The target is a Rieske (2Fe-2S) protein from Actinomycetes, or possibly one domain of it: MTVGAARLVQVAALADVPLGWVLKVRVGSRELAVAHNEDGIYVMDNSCTHAGGPVGDTRLKEGCFVECPWHNSVFDVRTGAVVRGPARKELKAYDVTVQDGKIFVSLPD

The starting binder is a nanobody, numbered sequentially along its chain: EVQLVESGGGLVQPGGSLRLSCVGSGRNLIDYAMGWYRQAPGQEPEFLARIYGEGYPRYADSVKGRFTISRDLAKSTVYLQMDYLKPEDTAVYYCNAREYNSREEAWGQGTQVTVSS

A model of the two together, with the target as the first chain:
Amino acid sequence: MTVGAARLVQVAALADVPLGWVLKVRVGSRELAVAHNEDGIYVMDNSCTHAGGPVGDTRLKEGCFVECPWHNSVFDVRTGAVVRGPARKELKAYDVTVQDGKIFVSLPD
Amino acid sequence: EVQLVESGGGLVQPGGSLRLSCVGSGRNLIDYAMGWYRQAPGQEPEFLARIYGEGYPRYADSVKGRFTISRDLAKSTVYLQMDYLKPEDTAVYYCNAREYNSREEAWGQGTQVTVSS
Repeated sequence: MTVGAARLVQVAALADVPLGWVLKVRVGSRELAVAHNEDGIYVMDNSCTHAGGPVGDTRLKEGCFVECPWHNSVFDVRTGAVVRGPARKELKAYDVTVQDGKIFVSLPD
Repeated sequence: EVQLVESGGGLVQPGGSLRLSCVGSGRNLIDYAMGWYRQAPGQEPEFLARIYGEGYPRYADSVKGRFTISRDLAKSTVYLQMDYLKPEDTAVYYCNAREYNSREEAWGQGTQVTVSS
């Protein structure tokens, strides 16, 4: 499934991420947040760009937003964009493939 | 590519029930959010229900409480149970498969539901 230098890495099973949920997962040294909303499956870094607070293991707000529990920064899970500070930098978002009930991201080698 | 075939439509009296089926082939339906839409003559298509993952449904307000979406992954089938049917429910009903994270959708050809005394 790999195109170019990137590789697909399984990060979760679809069954493990209920609709409206953001699941924290660890893949190697990375900690990622996996969101399941009505538009799709989205994966981003789990560490809030303000102070490193974990955004995963939370419920989506308004179907598309994740809130860091430390200082209440809000991000759009579809893009990683900041919706409400104090964070000022977006979360890194990853390319996602869903296949055979499994969630993969494209990671550099 | 996934292919969808609807069945179960027909003529029913007001207050009656119907169960629509949508059989998918070509791909594993677990990889799709499956949905139902309807369209009456001269009207825009209307979203009715969608089921995510193994069993997380969402409903339009207009049908909540009367319609139930469900799926059987082993049979590659999605169902729409329609209860307490009204003449206003008369339409062509379409099954839809939407790939996660893409804009790609597949549609069935539709099945007619007519609610009339």

The site on the target comprises helical Leu14 and Ala15, a loop from Val17 to Leu19, strand and loop residues between His36 and Ile41, and a stretch from Val96 to Gly101. It mixes nonpolar side chains with exposed backbone and two acids, Glu38 and Asp100. The nanobody's CDR1 lies against target Asp100 and Gly101, CDR2 against Pro18, Leu19 and Glu38, and CDR3 across Leu14, His36, Ile41 and Val98.

All structures and binding effects here are computed and have yet to be confirmed by experiment. Each trial is compared with the template, the best design so far.

The first trial changes the binder's Asp31 to Ser in CDR1, and predicted binding is improved. Asp31 packs on target Gln99 and hydrogen bonds to the backbone of Asp100 and Gly101, but brings its negative charge close to that of Asp100. Serine gives up the packing and keeps the bonds without the charge, so relief of repulsion is the likely benefit. Elsewhere, binder Glu54 gains contact with target Ala15, and binder Tyr52 loses a hydrogen bond to the backbone of Glu38. This variant becomes the template.

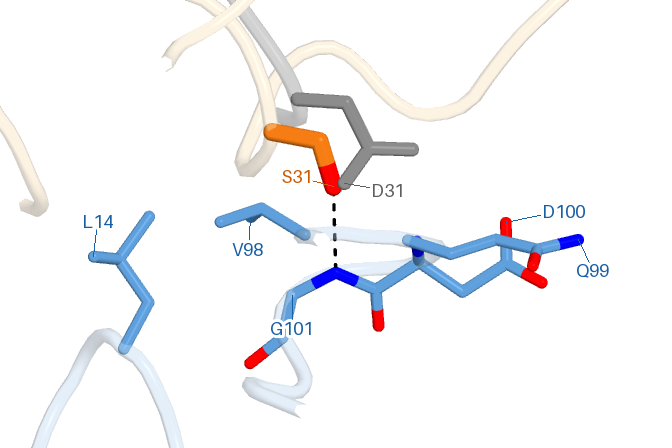
Asp31 to Ser beside target Gln99, Asp100 and Gly101, with the old side chain gray, the new one orange and target residues blue. In every panel, a dashed line is a polar contact in that particular model; a bond that most other predictions lack is treated as absent in the text.

Changing the new Ser31 to Thr makes the modelled interaction much weaker. No reliable pose emerges to replace the one in which serine bonds to the backbone of target Asp100 and Gly101. Threonine retains the hydroxyl but branches at its first side-chain carbon, which may crowd this close approach. Serine stays.

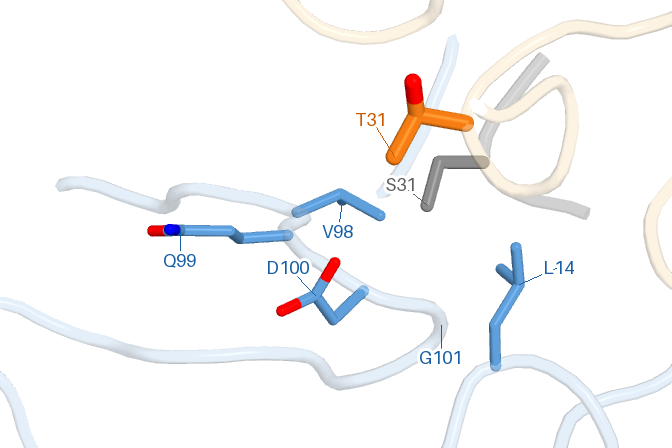
Ser31 to Thr near target Gln99, Asp100 and Gly101.

The next trial combines Ile30 to Val in CDR1 with Tyr56 to Trp and Arg58 to Lys in CDR2, and is predicted to stabilize the complex. Valine packs on target Asp100 and Gly101 as isoleucine does. Where tyrosine covers only Pro18 and Leu19 of the target, the larger indole also reaches Ala15, Val17 and His36. Lysine preserves the salt bridge to target Glu38 while losing arginine's contact with Leu19, and binder Arg103 gains a hydrogen bond to target Tyr42. Broader coverage of a largely nonpolar patch is a plausible explanation, though no mutation is isolated here. All three enter the template.

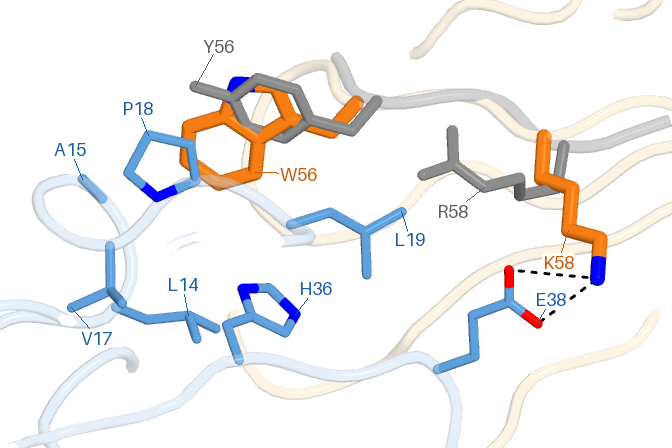
Tyr56 to Trp and Arg58 to Lys, with target Ala15, Val17, Pro18, Leu19, His36 and Glu38.

With Ser31 to Met, predicted binding is sharply reduced. In this template the serine rests on target Gln99 as well as bonding to the neighboring backbone, whereas the methionine variant cannot be placed with confidence. A long side chain with no hydrogen bond donor seems ill suited to this polar spot, and it is not kept.

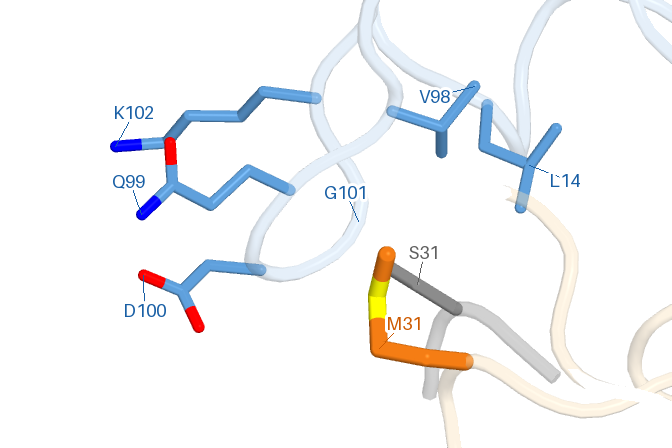
Ser31 to Met among target Gln99, Asp100, Gly101 and Lys102.

Shortening Val30 to Ala is predicted to be neutral. Alanine still packs on target Asp100 but no longer reaches Gly101, suggesting that this extra contact contributes little. The template retains valine.

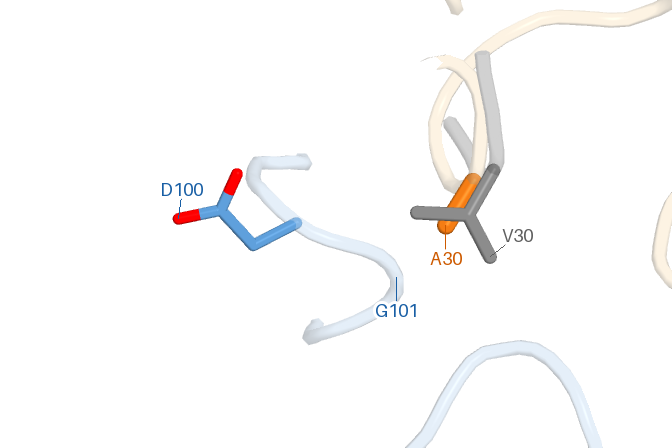
Val30 to Ala against target Asp100 and Gly101.

Ser31 to Thr is tried again, now on the template carrying Trp56, and is predicted to be strongly deleterious. Serine's contacts with target Gln99, Asp100 and Gly101 give way to an uncertain pose. The same result in two backgrounds supports a local intolerance of the added methyl group, and serine remains.

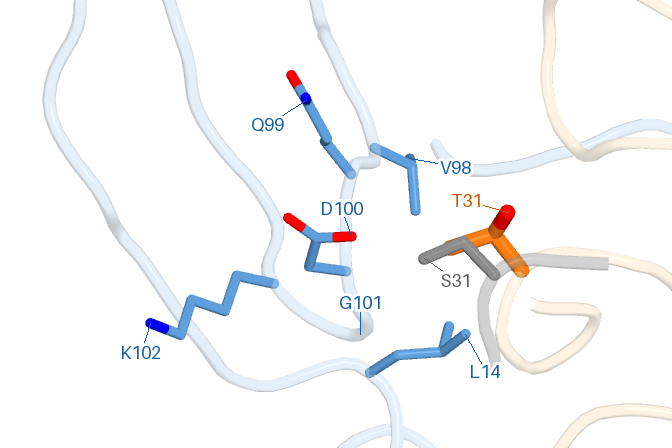
Ser31 to Thr, with target Val98 through Lys102.

A trial joining Ser31 to Asp, Trp56 to Tyr and, in CDR3, Arg103 to Lys is predicted to destabilize the complex severely. It returns an acid to the vicinity of target Asp100 and shrinks the ring over Pro18 and Leu19. It also replaces an arginine that hydrogen bonds to target Tyr42 and the backbone of Asp39. Lacking a dependable pose, the loss cannot be divided among the three, and none is adopted.

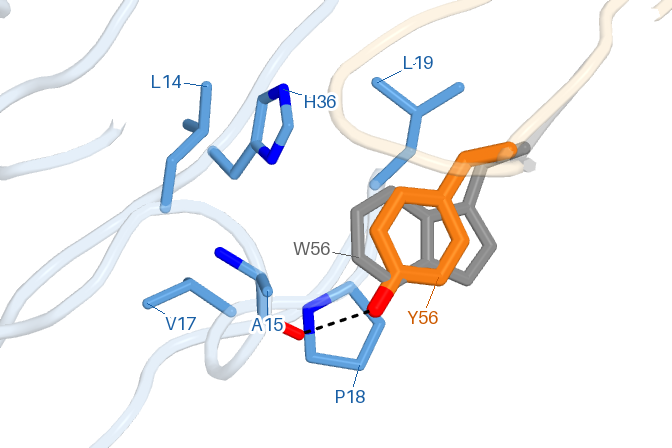
Trp56 to Tyr over target Ala15, Val17, Pro18, Leu19 and His36.

When the mutation is Ser31 to Arg, the modelled interaction gets far weaker. A positive charge might seem a natural partner for target Asp100, yet no convincing arrangement replaces serine's backbone hydrogen bonds. Fit probably matters more here than charge complementarity, and the template is unchanged.

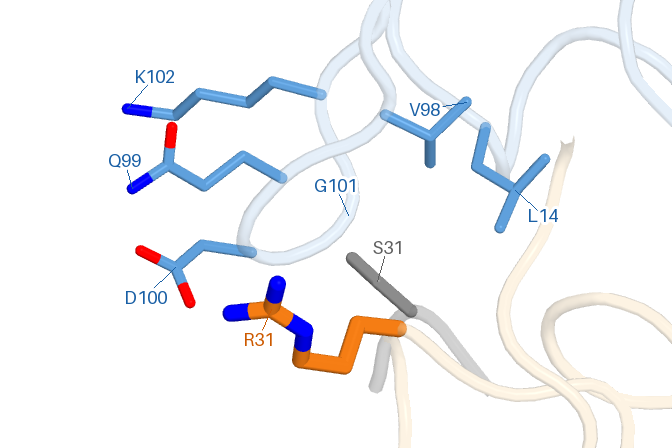
Ser31 to Arg near target Gln99, Asp100, Gly101 and Lys102.

Ser31 to Asp, Trp56 to Tyr and Lys58 to Arg together restore three starting residues, and predicted binding is reduced. Aspartate keeps the backbone hydrogen bonds but again sits near the like charge of target Asp100. Tyrosine holds target Pro18 and Leu19 while giving up Ala15, Val17 and His36. Arginine maintains the Glu38 salt bridge and regains Leu19. Repulsion and lost ring coverage could both contribute, and the template keeps its residues.

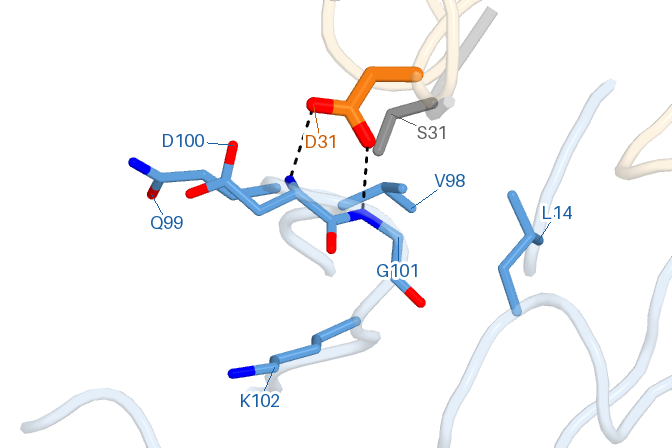
Ser31 to Asp beside target Gln99, Asp100 and Gly101.

In CDR3, the combination of Arg98 to Gly, Glu99 to Tyr and Tyr100 to Ile is predicted to be highly deleterious. In the template, Arg98 hydrogen bonds to the backbone of target Glu38, and Glu99 has no steady partner. Tyr100 packs on target Leu14, His36, Gly40, Ile41 and Val98 and hydrogen bonds to His36. Glycine has no side chain, and isoleucine lacks both ring and hydroxyl, so two anchors may be lost at once. The variant has no trustworthy pose and is set aside.

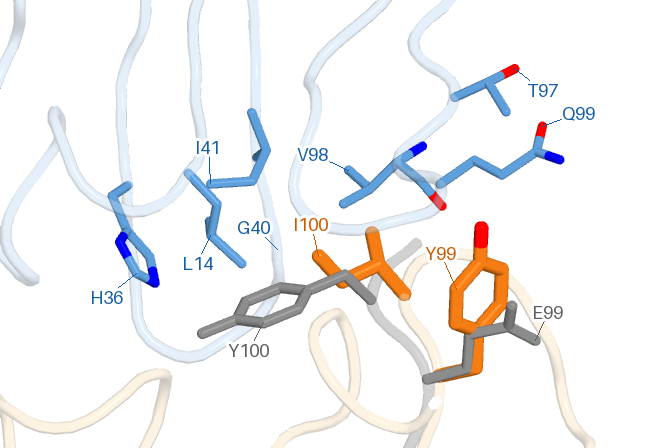
Tyr100 to Ile and Glu99 to Tyr, overlaid on the template's pose near target Leu14, His36, Ile41 and Val98.

Mutating all three loops, with Val30 to Arg, Trp56 to Tyr and Asn101 to Ile, makes the modelled interaction much weaker. The trial puts a long, charged group against target Asp100 and Gly101, shrinks the CDR2 ring, and removes an asparagine that hydrogen bonds to the backbone of target Ile41. The resulting pose is too uncertain to show which matters most, and the template stands.

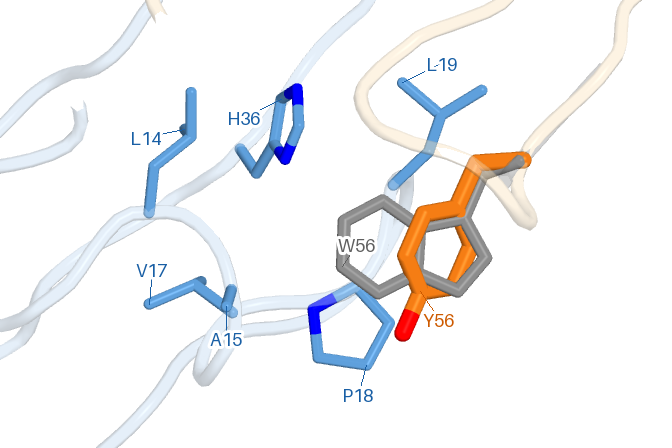
Trp56 to Tyr, overlaid on the template's pose by target Ala15, Pro18, Leu19 and His36.

Within CDR2, Gly53 to Asp, Glu54 to Tyr and Lys58 to Thr are predicted to destabilize the complex greatly. Gly53 only grazes target Leu14, Glu54 packs on Ala15, and Lys58 pairs with Glu38. Added bulk near the target's helix could obstruct docking, and threonine cannot form the salt bridge. No clear pose distinguishes these possibilities, and the mutations are dropped.

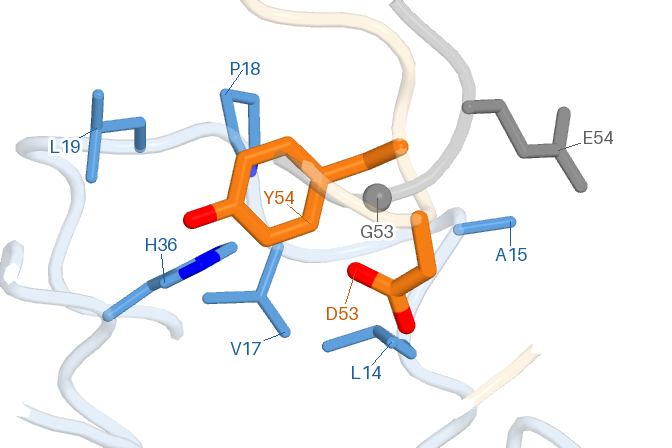
Glu54 to Tyr and Gly53 to Asp, overlaid on the template's pose near target Leu14 and Ala15.

Asn101 to Ile, tested alone, greatly reduces predicted binding. The asparagine hydrogen bonds to the backbone of target Ile41, while the isoleucine variant finds no well-defined position. Although target Ile41 and Val98 are nonpolar, backbone groups still need a polar partner, which a hydrocarbon side chain cannot supply. Asparagine is retained.

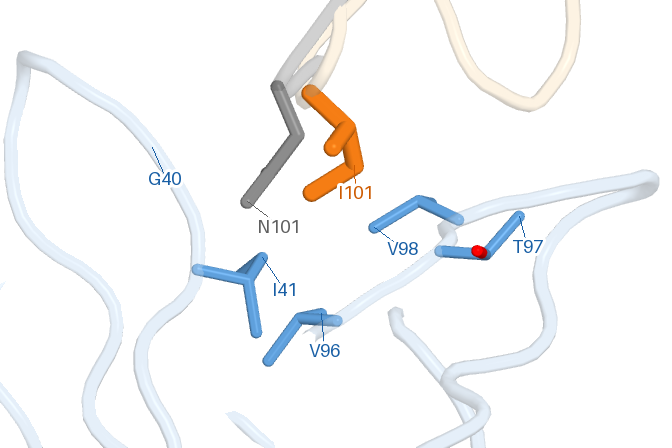
Asn101 to Ile, overlaid on the template's pose beside target Gly40, Ile41 and Val98.

For Tyr52 to Phe, Lys58 to Glu and Tyr100 to Lys, the predicted effect is severely deleterious. The first removes a hydroxyl from a ring lying on target Leu19 and Glu38. The second turns the attraction to Glu38 into likely repulsion, and the third puts a charge among target Leu14, Ile41 and Val98. No pose is reliable and the individual costs are unknown, so all three are left behind.

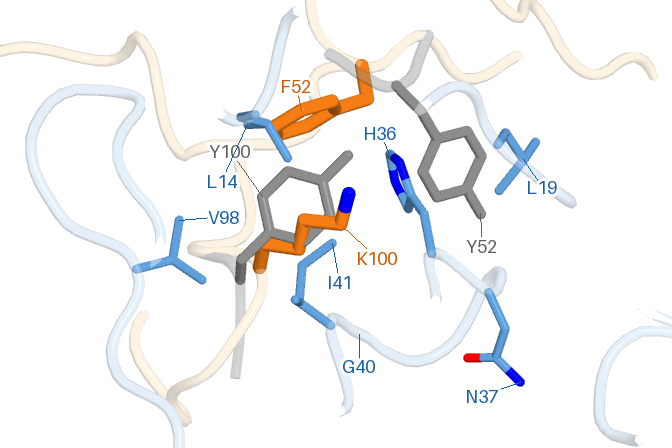
Tyr100 to Lys and Tyr52 to Phe, overlaid on the template's pose with target Leu14, Leu19, His36 and Ile41.

The single mutation Trp56 to Thr leaves the modelled interaction far weaker. Tryptophan spans target Ala15, Val17, Pro18, Leu19 and His36, and the threonine variant has no settled pose. A small, polar side chain presumably cannot cover so broad a surface. Tryptophan stays.

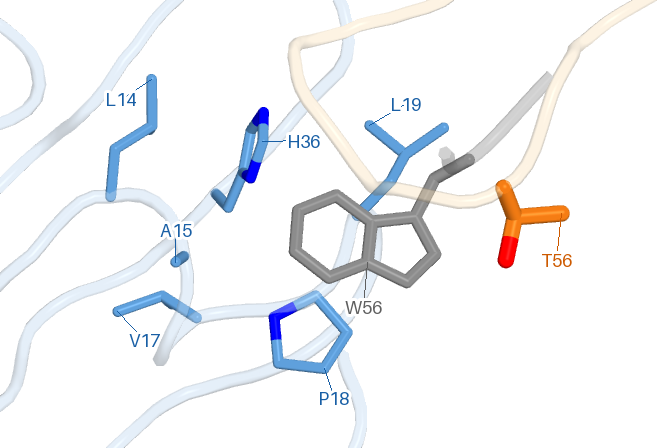
Trp56 to Thr, overlaid on the template's pose above target Ala15, Val17, Pro18, Leu19 and His36.

Changing Glu99 to Leu in CDR3 is predicted to be strongly beneficial. Glutamate makes no lasting contact, leucine only brushes target Val98, and binder Arg103 loses its hydrogen bond to target Tyr42. These contacts do not explain so large a gain. Removing a negative charge near an acidic site may help, or leucine may steady the loop that presents Tyr100 and Asn101. This variant becomes the template.

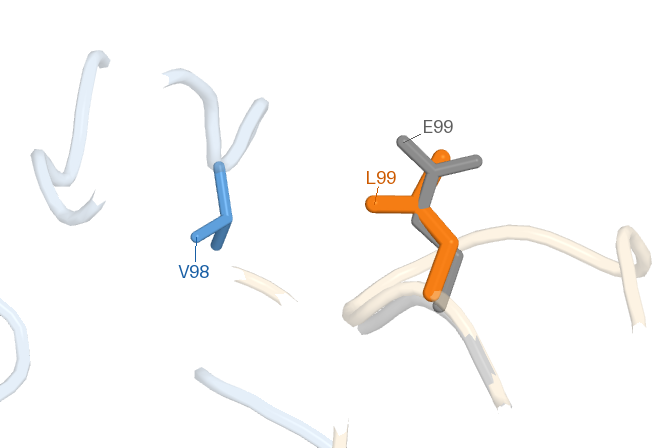
Glu99 to Leu near target Val98.

Back in CDR2, Tyr52 to Thr is predicted to destabilize the complex substantially. In this template the tyrosine packs on target Leu19 and Glu38 and again hydrogen bonds to the Glu38 backbone. With threonine, the pose is doubtful. It offers a hydroxyl, but probably lacks the reach and surface of the ring, and is not adopted.

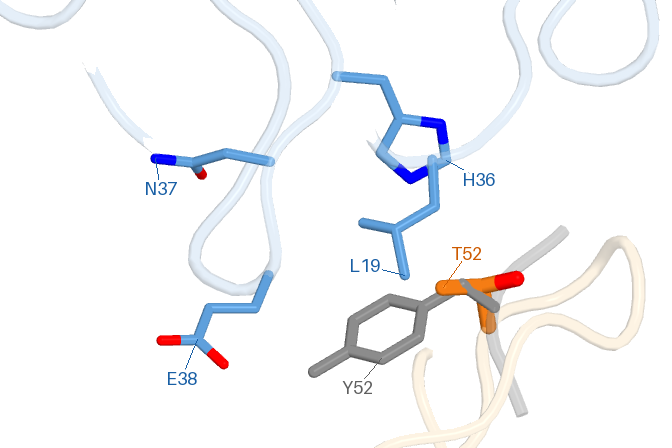
Tyr52 to Thr beside target Leu19, His36, Asn37 and Glu38.

With Tyr52 to Glu, predicted binding is greatly reduced. No credible pose replaces the ring's contacts with target Leu19 and Glu38. As with threonine, lost aromatic packing is a likely cause, here perhaps compounded by an acid facing Glu38. Tyrosine is kept.

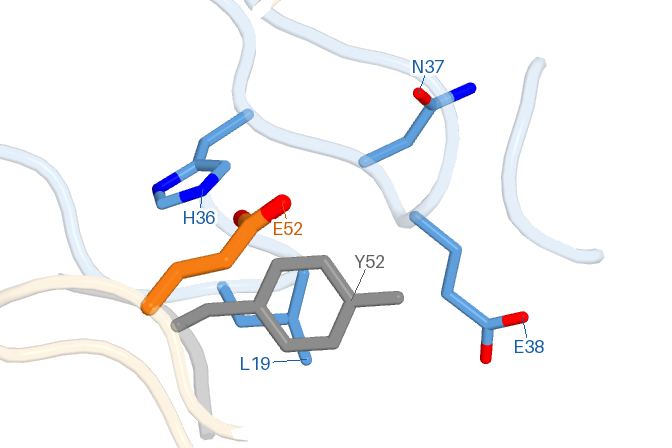
Tyr52 to Glu, overlaid on the template's pose near target Leu19 and Glu38.

The best design carries Ile30 to Val, Asp31 to Ser, Tyr56 to Trp, Arg58 to Lys and Glu99 to Leu. Its predicted binding is much improved over the start, though confidence in the modelled interface is only moderate.

Its sequence is: EVQLVESGGGLVQPGGSLRLSCVGSGRNLVSYAMGWYRQAPGQEPEFLARIYGEGWPKYADSVKGRFTISRDLAKSTVYLQMDYLKPEDTAVYYCNARLYNSREEAWGQGTQVTVSS

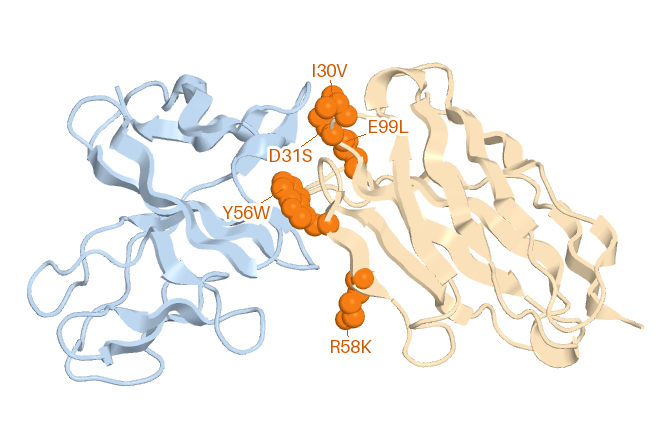
The final complex, with the target pale blue, the binder pale orange and side chains that differ from the start as orange spheres.

For this target, the predictions favor aromatic side chains at three binder positions: Tyr52 on target Leu19 and Glu38, Trp56 across the patch around Pro18, and Tyr100 among Leu14, His36, Ile41 and Val98. They favor compact polar residues against exposed target backbone, with Ser31 at Asp100 and Gly101, and Asn101 at Ile41. Binder Lys58 and Arg98 engage target Glu38, although they and Tyr100 are changed only in combinations. Leucine is preferred to glutamate at binder position 99, while position 30 accepts valine or alanine. The predictions argue against branched or long side chains at binder position 31, loss of the rings at 52 and 56, isoleucine at 101, and acids facing target Glu38 or Asp100.